Designing a minibinder against an LptF/LptG family permease

The target is an LptF/LptG family permease from Gammaproteobacteria, possibly a single domain of it: MWHRQGDEYIHINAVQPGGKLTGVTRYVFDDQQRLLRSSFAQQALYQDGYWLLEDVVYTDLQERSTSTAQASSERWDVEISPQ

The starting design is a 94-residue minibinder: QKYLSKDQATFKAALKFMRQHRKNYRKQKAYFKANGIEVNDGEDEPPFNPIVAQAIKNNLKDMSLKDLKKLAKQLKKEGLFNGYRIVQQVIDAR

Computed backbone of the complex, before any changes:
Amino acid sequence: MWHRQGDEYIHINAVQPGGKLTGVTRYVFDDQQRLLRSSFAQQALYQDGYWLLEDVVYTDLQERSTSTAQASSERWDVEISPQ
Amino acid sequence: QKYLSKDQATFKAALKFMRQHRKNYRKQKAYFKANGIEVNDGEDEPPFNPIVAQAIKNNLKDMSLKDLKKLAKQLKKEGLFNGYRIVQQVIDAR
């Protein structure tokens, strides 16, 4: 499933019952349509009006030295219905 | 502290991105298999959407032909065929 919101292009591997998404990939582009950053979350759980992304790995493509960042969770304000 | 040229930074970032893309897909397949969900054991990674593929090409367009050929060779060696095809398309457009 593909979804676009703002400067992000979003791919979701699966939508599961009970307000759960699995395999959430986010792509961020610059004003020259280059890929700036991507992230992958193992899952997203719906809360009261927002999603909680879990086990997030980030890849930055515009750094002078390459690195990967991680977060155990991230709040995500995307207009995707939990149904 | 590592200081990379722009071409070397782009090379390393592209390779790391392609490796992570396959790693993410493999983790999701493992999750589905562990939860009794039947999966297709075909490709090791999902194909790139054309918009994403074009964005990656835009990242690569200013690399030297020599470095592009090295990147393509490394991607092919590692079996990262979706990335290999993108880099080869950039080479072919030169």
């Amino acid at each position: 499933m593909w979804h676009r919101q703002g400067d992000e292009y979003i791919h979701i591997n699966a939508v599961q019952p009970g307000g759960k998404l699995t395999g959430v990939t986010r792509y961020v582009f610059d004003d020259q349509q280059r890929l700036l950053r991507s992230s992958f979350a193992q899952q997203a759980l719906y809360q009261d009006g927002y999603w909680l992304l879990e086990d997030v790995v980030y890849t930055d493509l515009q750094e002078r030295s390459t690195s990967t960042a991680q977060a155990s969770s991230e709040r995500w304000d995307v207009e995707i219905s939990p149904q | 502290q590592k200081y990379l040229s722009k071409d070397q930074a782009t090379f390393k970032a592209a390779l790391k991105f392609m490796r992570q893309h396959r790693k993410n897909y493999r983790k999701q397949k493992a999750y589905f298999k562990a939860n009794g969900i039947e999966v297709n054991d075909g490709e090791d990674e999902p194909p790139f959407n054309p918009i994403v593929a074009q964005a990656i090409k835009n990242n690569l367009k200013d690399m030297s032909l020599k470095d592009l050929k090295k990147l393509a060779k490394q991607l092919k060696k590692e079996g990262l065929f979706n990335g290999y095809r993108i880099v080869q398309q950039v080479i072919d457009a030169r």

The site is mostly beta strands, with loops around target R34 and R64, and two binder helices lie against it. All structures and effects on binding here are a computer model's best guesses, not measurements. Each trial is compared with the reference, the best design so far.

Would K16R+K27A make a stronger or a weaker candidate for binding the target?

Prediction: Neither; it seems equivalent. On the first helix, R16 trades lysine's hydrogen bond to target T68 for one to the backbone of target D60. A27 largely gives up lysine's packing on target Q42. These changes may be minor or may cancel, and the starting design remains the reference.

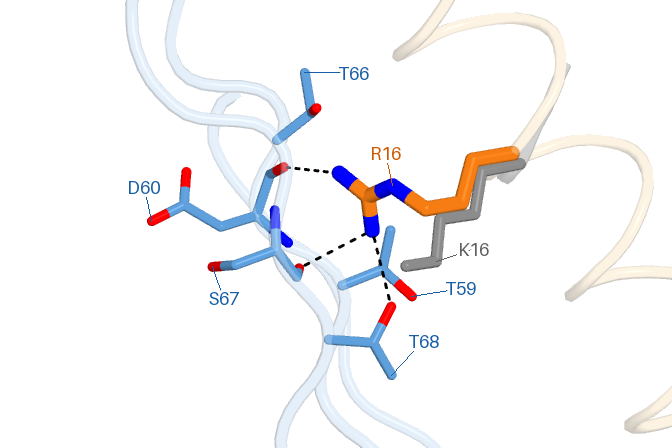
K16R near target D60 and T68, with the old side chain gray, the new one orange and target residues blue. Only one of the repeated predictions is pictured each time, with dashes for its possible hydrogen bonds; the text goes by what most predictions agree on, which may be fewer bonds.

How would you describe the impact of Q20S+Q28N on binding?

Prediction: Negative, most likely. Both mutations shorten first-helix side chains. S20 gains a hydrogen bond to target T59, but N28 keeps only its packing on target F40, losing glutamine's hydrogen bonds to G23 and Q42. Asparagine may be too short to bridge these strands. The reference stands.

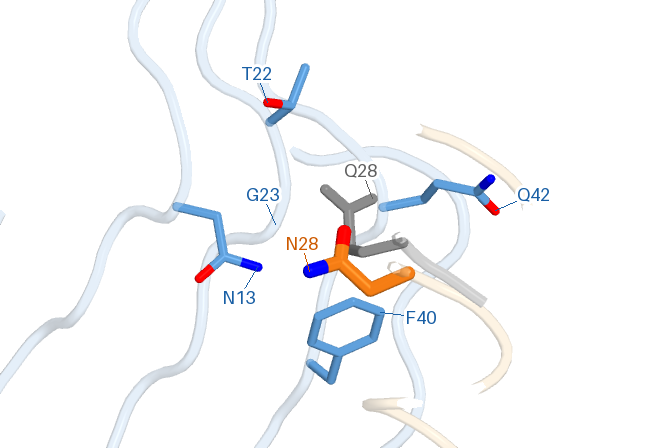
Q28N with target T22, G23, F40 and Q42.

Does H21E+G42E weaken the interaction between binder and target?

Prediction: No, the interaction tightens. H21 only grazed target Y27, whereas E21 hydrogen-bonds to target S38, whose hydroxyl suits a carboxylate. The binder shifts, and its K6 moves away from the like-charged target R34 to form a salt bridge with E63. Loop position 42 has no lasting target contact before or after, so E21 is the likelier cause, though it is not tested alone. Both mutations carry forward.

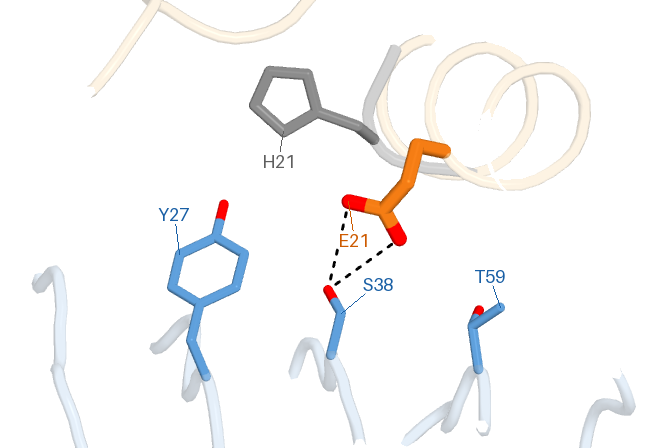
H21E with target Y27, S38 and T59.

Please excuse the basic question, but what does E21R+V52A do to affinity?

Prediction: Reduces it sharply, and the model finds no reliable bound arrangement. Arginine reverses the charge of the residue that bonded to target S38, while alanine trims the second-helix valine that rested on target Y27. Either could be responsible, and neither is kept.

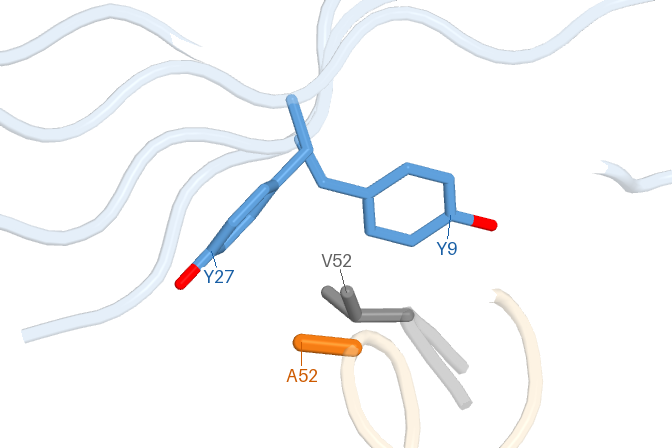
V52A with target Y9 and Y27.

How should A9V+E21K rank against the reference in binding?

Prediction: Below it. On the first helix, V9 leans on target R64 as alanine did. K21 hydrogen-bonds to target Y27 in place of S38, and the binder's K6 and T10 lose their links to target E63. Glutamate may have been holding the helix in a better position. The reference is unchanged.

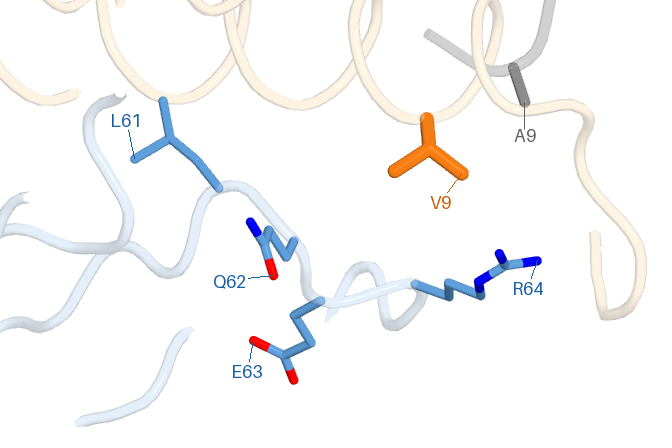
A9V beside target L61 through R64.

Is A13M+F32H a stronger or a weaker candidate?

Prediction: Weaker, it seems. Binder A13 sat against target R64 and S65, its backbone hydrogen-bonded to T66. Methionine packs on target L61 and T66 without that bond, perhaps because its bulk holds the helix away. Farther along, the more polar H32 only brushes the target where phenylalanine covered N13, T22 and G23. Both mutations are dropped.

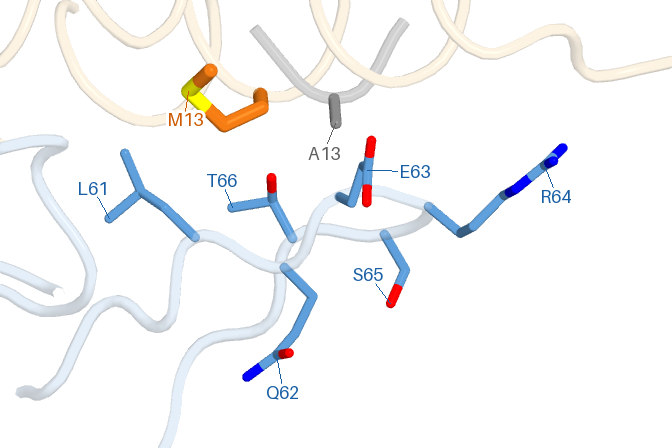
A13M beside target L61 through T66.

What impact does N49W+V52L have on binding?

Prediction: Negative, most likely. In the loop before the second helix, W49 keeps asparagine's contact with target W2 but loses Y9. L52 reaches target L35 as well as Y27, while binder I56 loses its own contact with L35. The larger side chains may crowd this patch, and the reference stays.

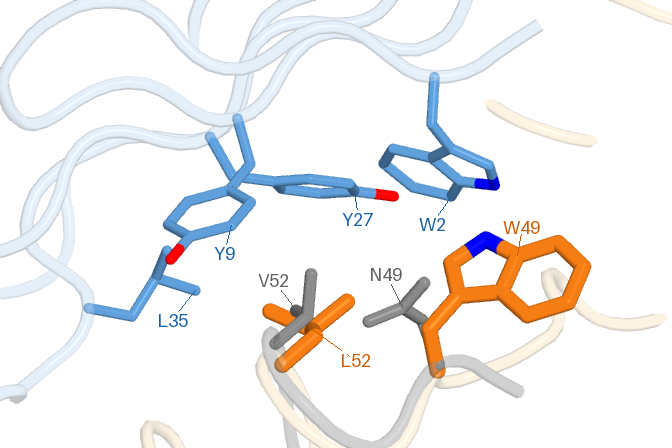
N49W+V52L with target W2, Y9, Y27 and L35.

Does F17D+Q28I weaken the interaction?

Prediction: Yes, severely, leaving no dependable model of the complex. Binder F17 lay among target L35, S38, T59, L61 and T66, where aspartate would put a charge against leucines. I28 also removes the amide from the residue resting on target F40. Burying a charge is a plausible cause, but the pair cannot be separated. Neither is kept.

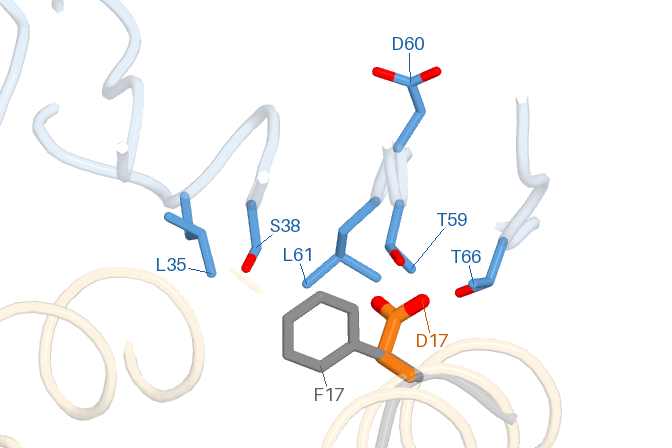
F17D laid onto the earlier design's pose, with target L35, S38, T59, L61 and T66.

What does K6L+Q28V do to affinity?

Prediction: Reduces it greatly. Near the start of the first helix, L6 touches target E63 but cannot form lysine's salt bridge. V28 hardly reaches target F40, on which glutamine packed. Lost charge pairing and lost reach may both contribute. The reference holds.

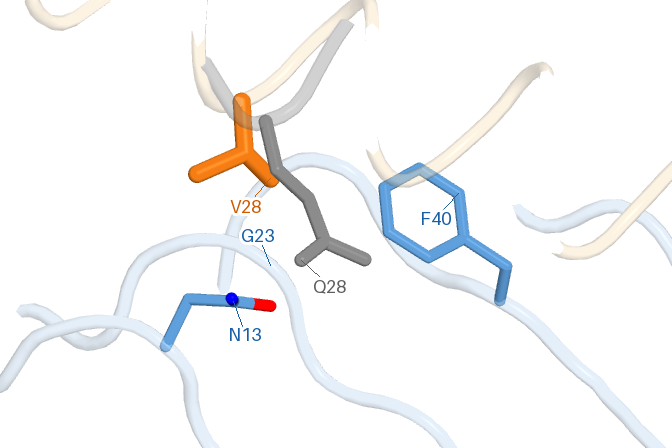
Q28V with target N13, G23 and F40, the old binder laid onto the new pose.

Where should E21Q+N49Q rank against the reference?

Prediction: Below it. Q21 has nearly glutamate's shape, yet loses the hydrogen bond to target S38, suggesting that the charge matters. The binder's links to target E63 disappear too, and Q49 touches target W2 but no longer Y9. Both mutations are set aside.

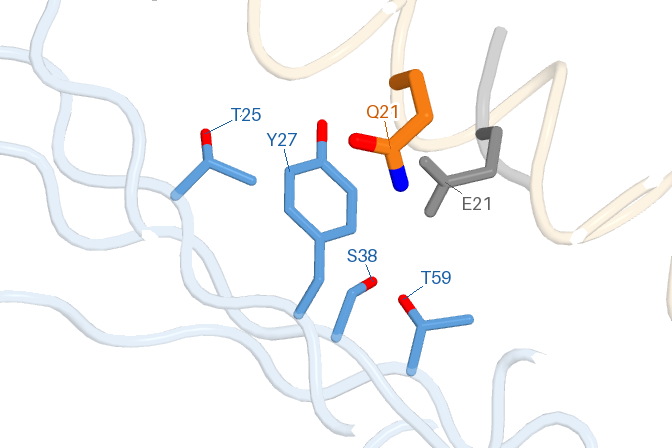
E21Q with target T25, Y27, S38 and T59.

Would N49H+I51P be a stronger or a weaker candidate?

Prediction: Stronger, it seems. H49 keeps asparagine's packing on target W2 and Y9 and adds a hydrogen bond to Y9, as a compact polar ring can. P51 stays on target Y9 but gives up isoleucine's contact with F29. Proline often suits the first turn of a helix and may steady this one. The pair enters the reference with the credit shared.

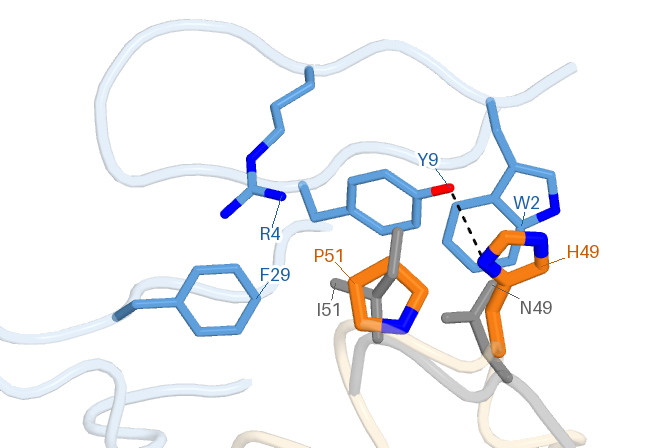
N49H+I51P with target W2, R4, Y9 and F29.

How would you describe the effect of K16R+E21N on binding?

Prediction: Strongly negative, most likely. R16 bonds to the backbone of target D60 instead of T66, and binder A13 loses its own bond to T66. The short, neutral N21 loses target S38. Since K16R was tolerated in an earlier pairing, suspicion falls on E21N, although the binder has shifted since then. The reference stays.

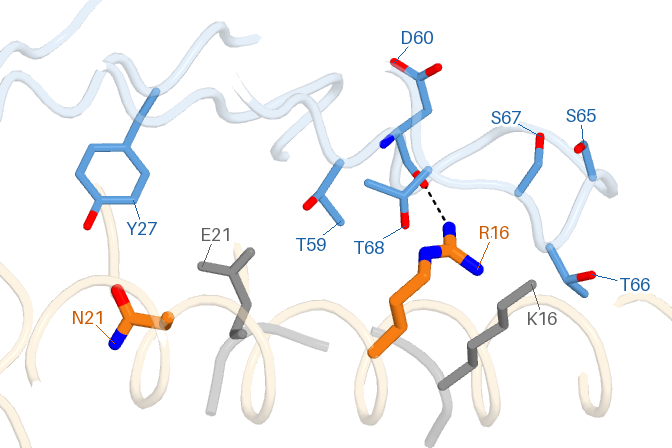
K16R+E21N with target Y27, D60 and T66.

Does T10R+N58Q weaken the interaction?

Prediction: No, it tightens. On the first helix, R10 replaces threonine's hydrogen bond to the backbone of target E63 with packing and a salt bridge to that residue, though it also nears the positive R64. On the second, Q58 still packs on target Q33 and R34 but loses the bond to the Q33 backbone. The new charge pair is the likelier benefit, and both mutations carry forward.

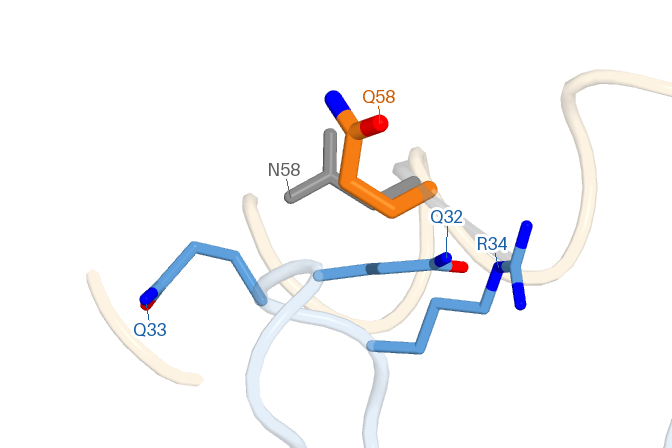
N58Q with target Q32, Q33 and R34.

And what does K16L+Q28S do to affinity?

Prediction: Reduces it substantially. L16 packs on target T66 and T68 but cannot donate lysine's hydrogen bond, and binder A13 comes away from target R64 and S65. S28 still touches target F40 and bonds to N13, but loses G23 and the backbone of A41. Long polar side chains may suit these exposed backbone groups better. Neither mutation is kept.

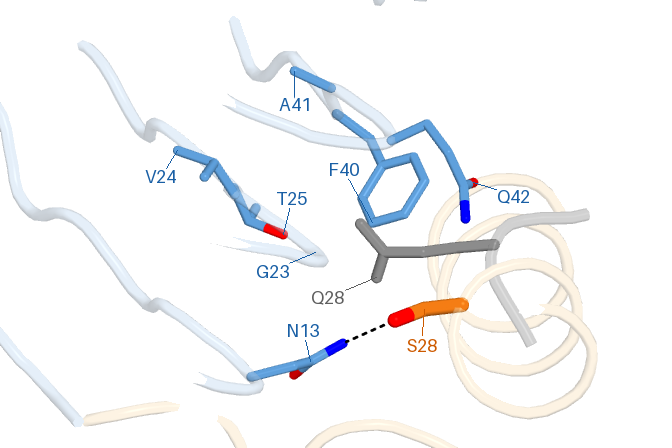
Q28S with target N13, G23, F40 and A41.

How should K6E+F48Y rank against the reference?

Prediction: Level with it. Binder K6 now lies beside the positive target R64. Glutamate forms a salt bridge there but approaches the negative E63, so attraction and repulsion may cancel. In the loop, Y48 gains packing on target Y27, which phenylalanine lacked, with no clear net benefit. The reference is retained.

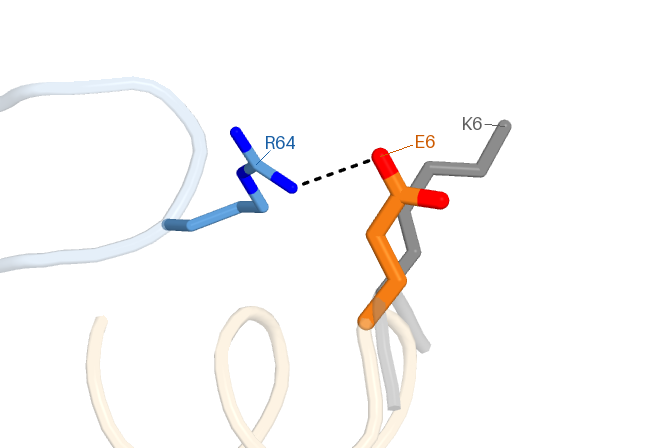
K6E with target R64.

Is K16E+E21H a stronger or a weaker candidate?

Prediction: Much weaker, it seems. E16 still touches target T66, but a carboxylate cannot donate lysine's hydrogen bond to the backbone. Returning to histidine at 21 loses target S38 and F40 and leaves only a glancing contact with Y27. Both losses may matter, and the reference stands.

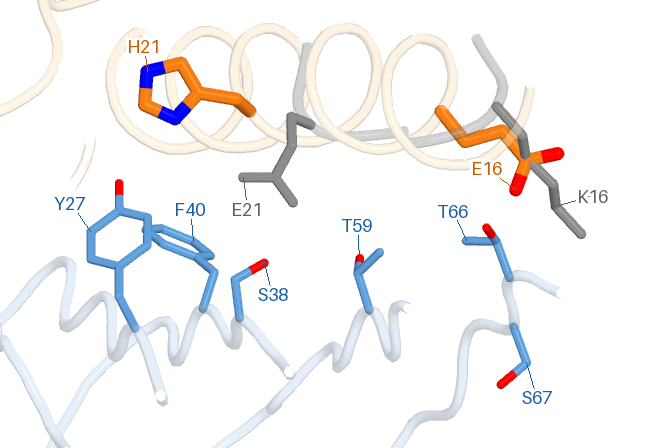
K16E+E21H with target Y27, S38, F40 and T66.

The best design overall carries T10R+H21E+G42E+N49H+I51P+N58Q. It has a confidently modelled interface and is predicted to bind far better than the start: QKYLSKDQARFKAALKFMRQERKNYRKQKAYFKANGIEVNDEEDEPPFHPPVAQAIKQNLKDMSLKDLKKLAKQLKKEGLFNGYRIVQQVIDAR

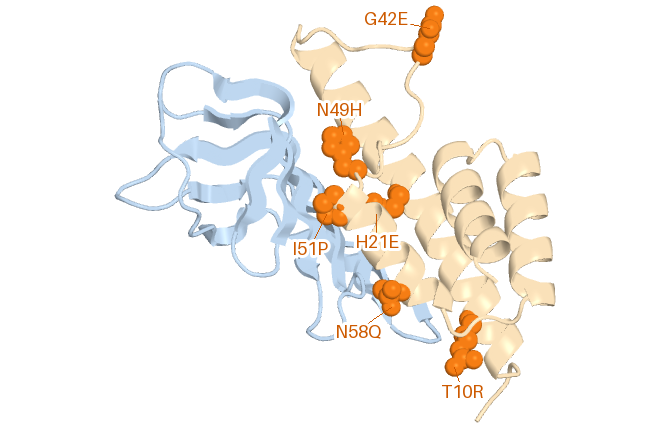
The final complex, with the target pale blue, the binder pale orange and side chains that differ from the start as orange spheres.

What does this target want from a binder? Along the first helix, the predictions favor arginine at 10 facing target E63, a small residue at 13 against the target's R64 to T66, and lysine at 16 to bond with the T66 backbone. They favor phenylalanine at 17 on target L35 and L61, glutamate at 21 for S38, glutamine at 28 across G23, F40 and A41, and phenylalanine at 32 over T22. Around the second helix, they favor histidine at 49 and proline at 51 by target W2 and Y9, and valine at 52 on Y27. Binder A55, Q58 and N59 cover the target's Q33 to L35 loop.

The predictions argue against replacing E21 or Q28, since every variant that does so fares worse. They also discourage charge at 17, bulk at 13, leucine or glutamate at 16, and resizing V52, while position 6 seems to accept either charge. Because every mutation comes with a partner, these preferences remain inferences.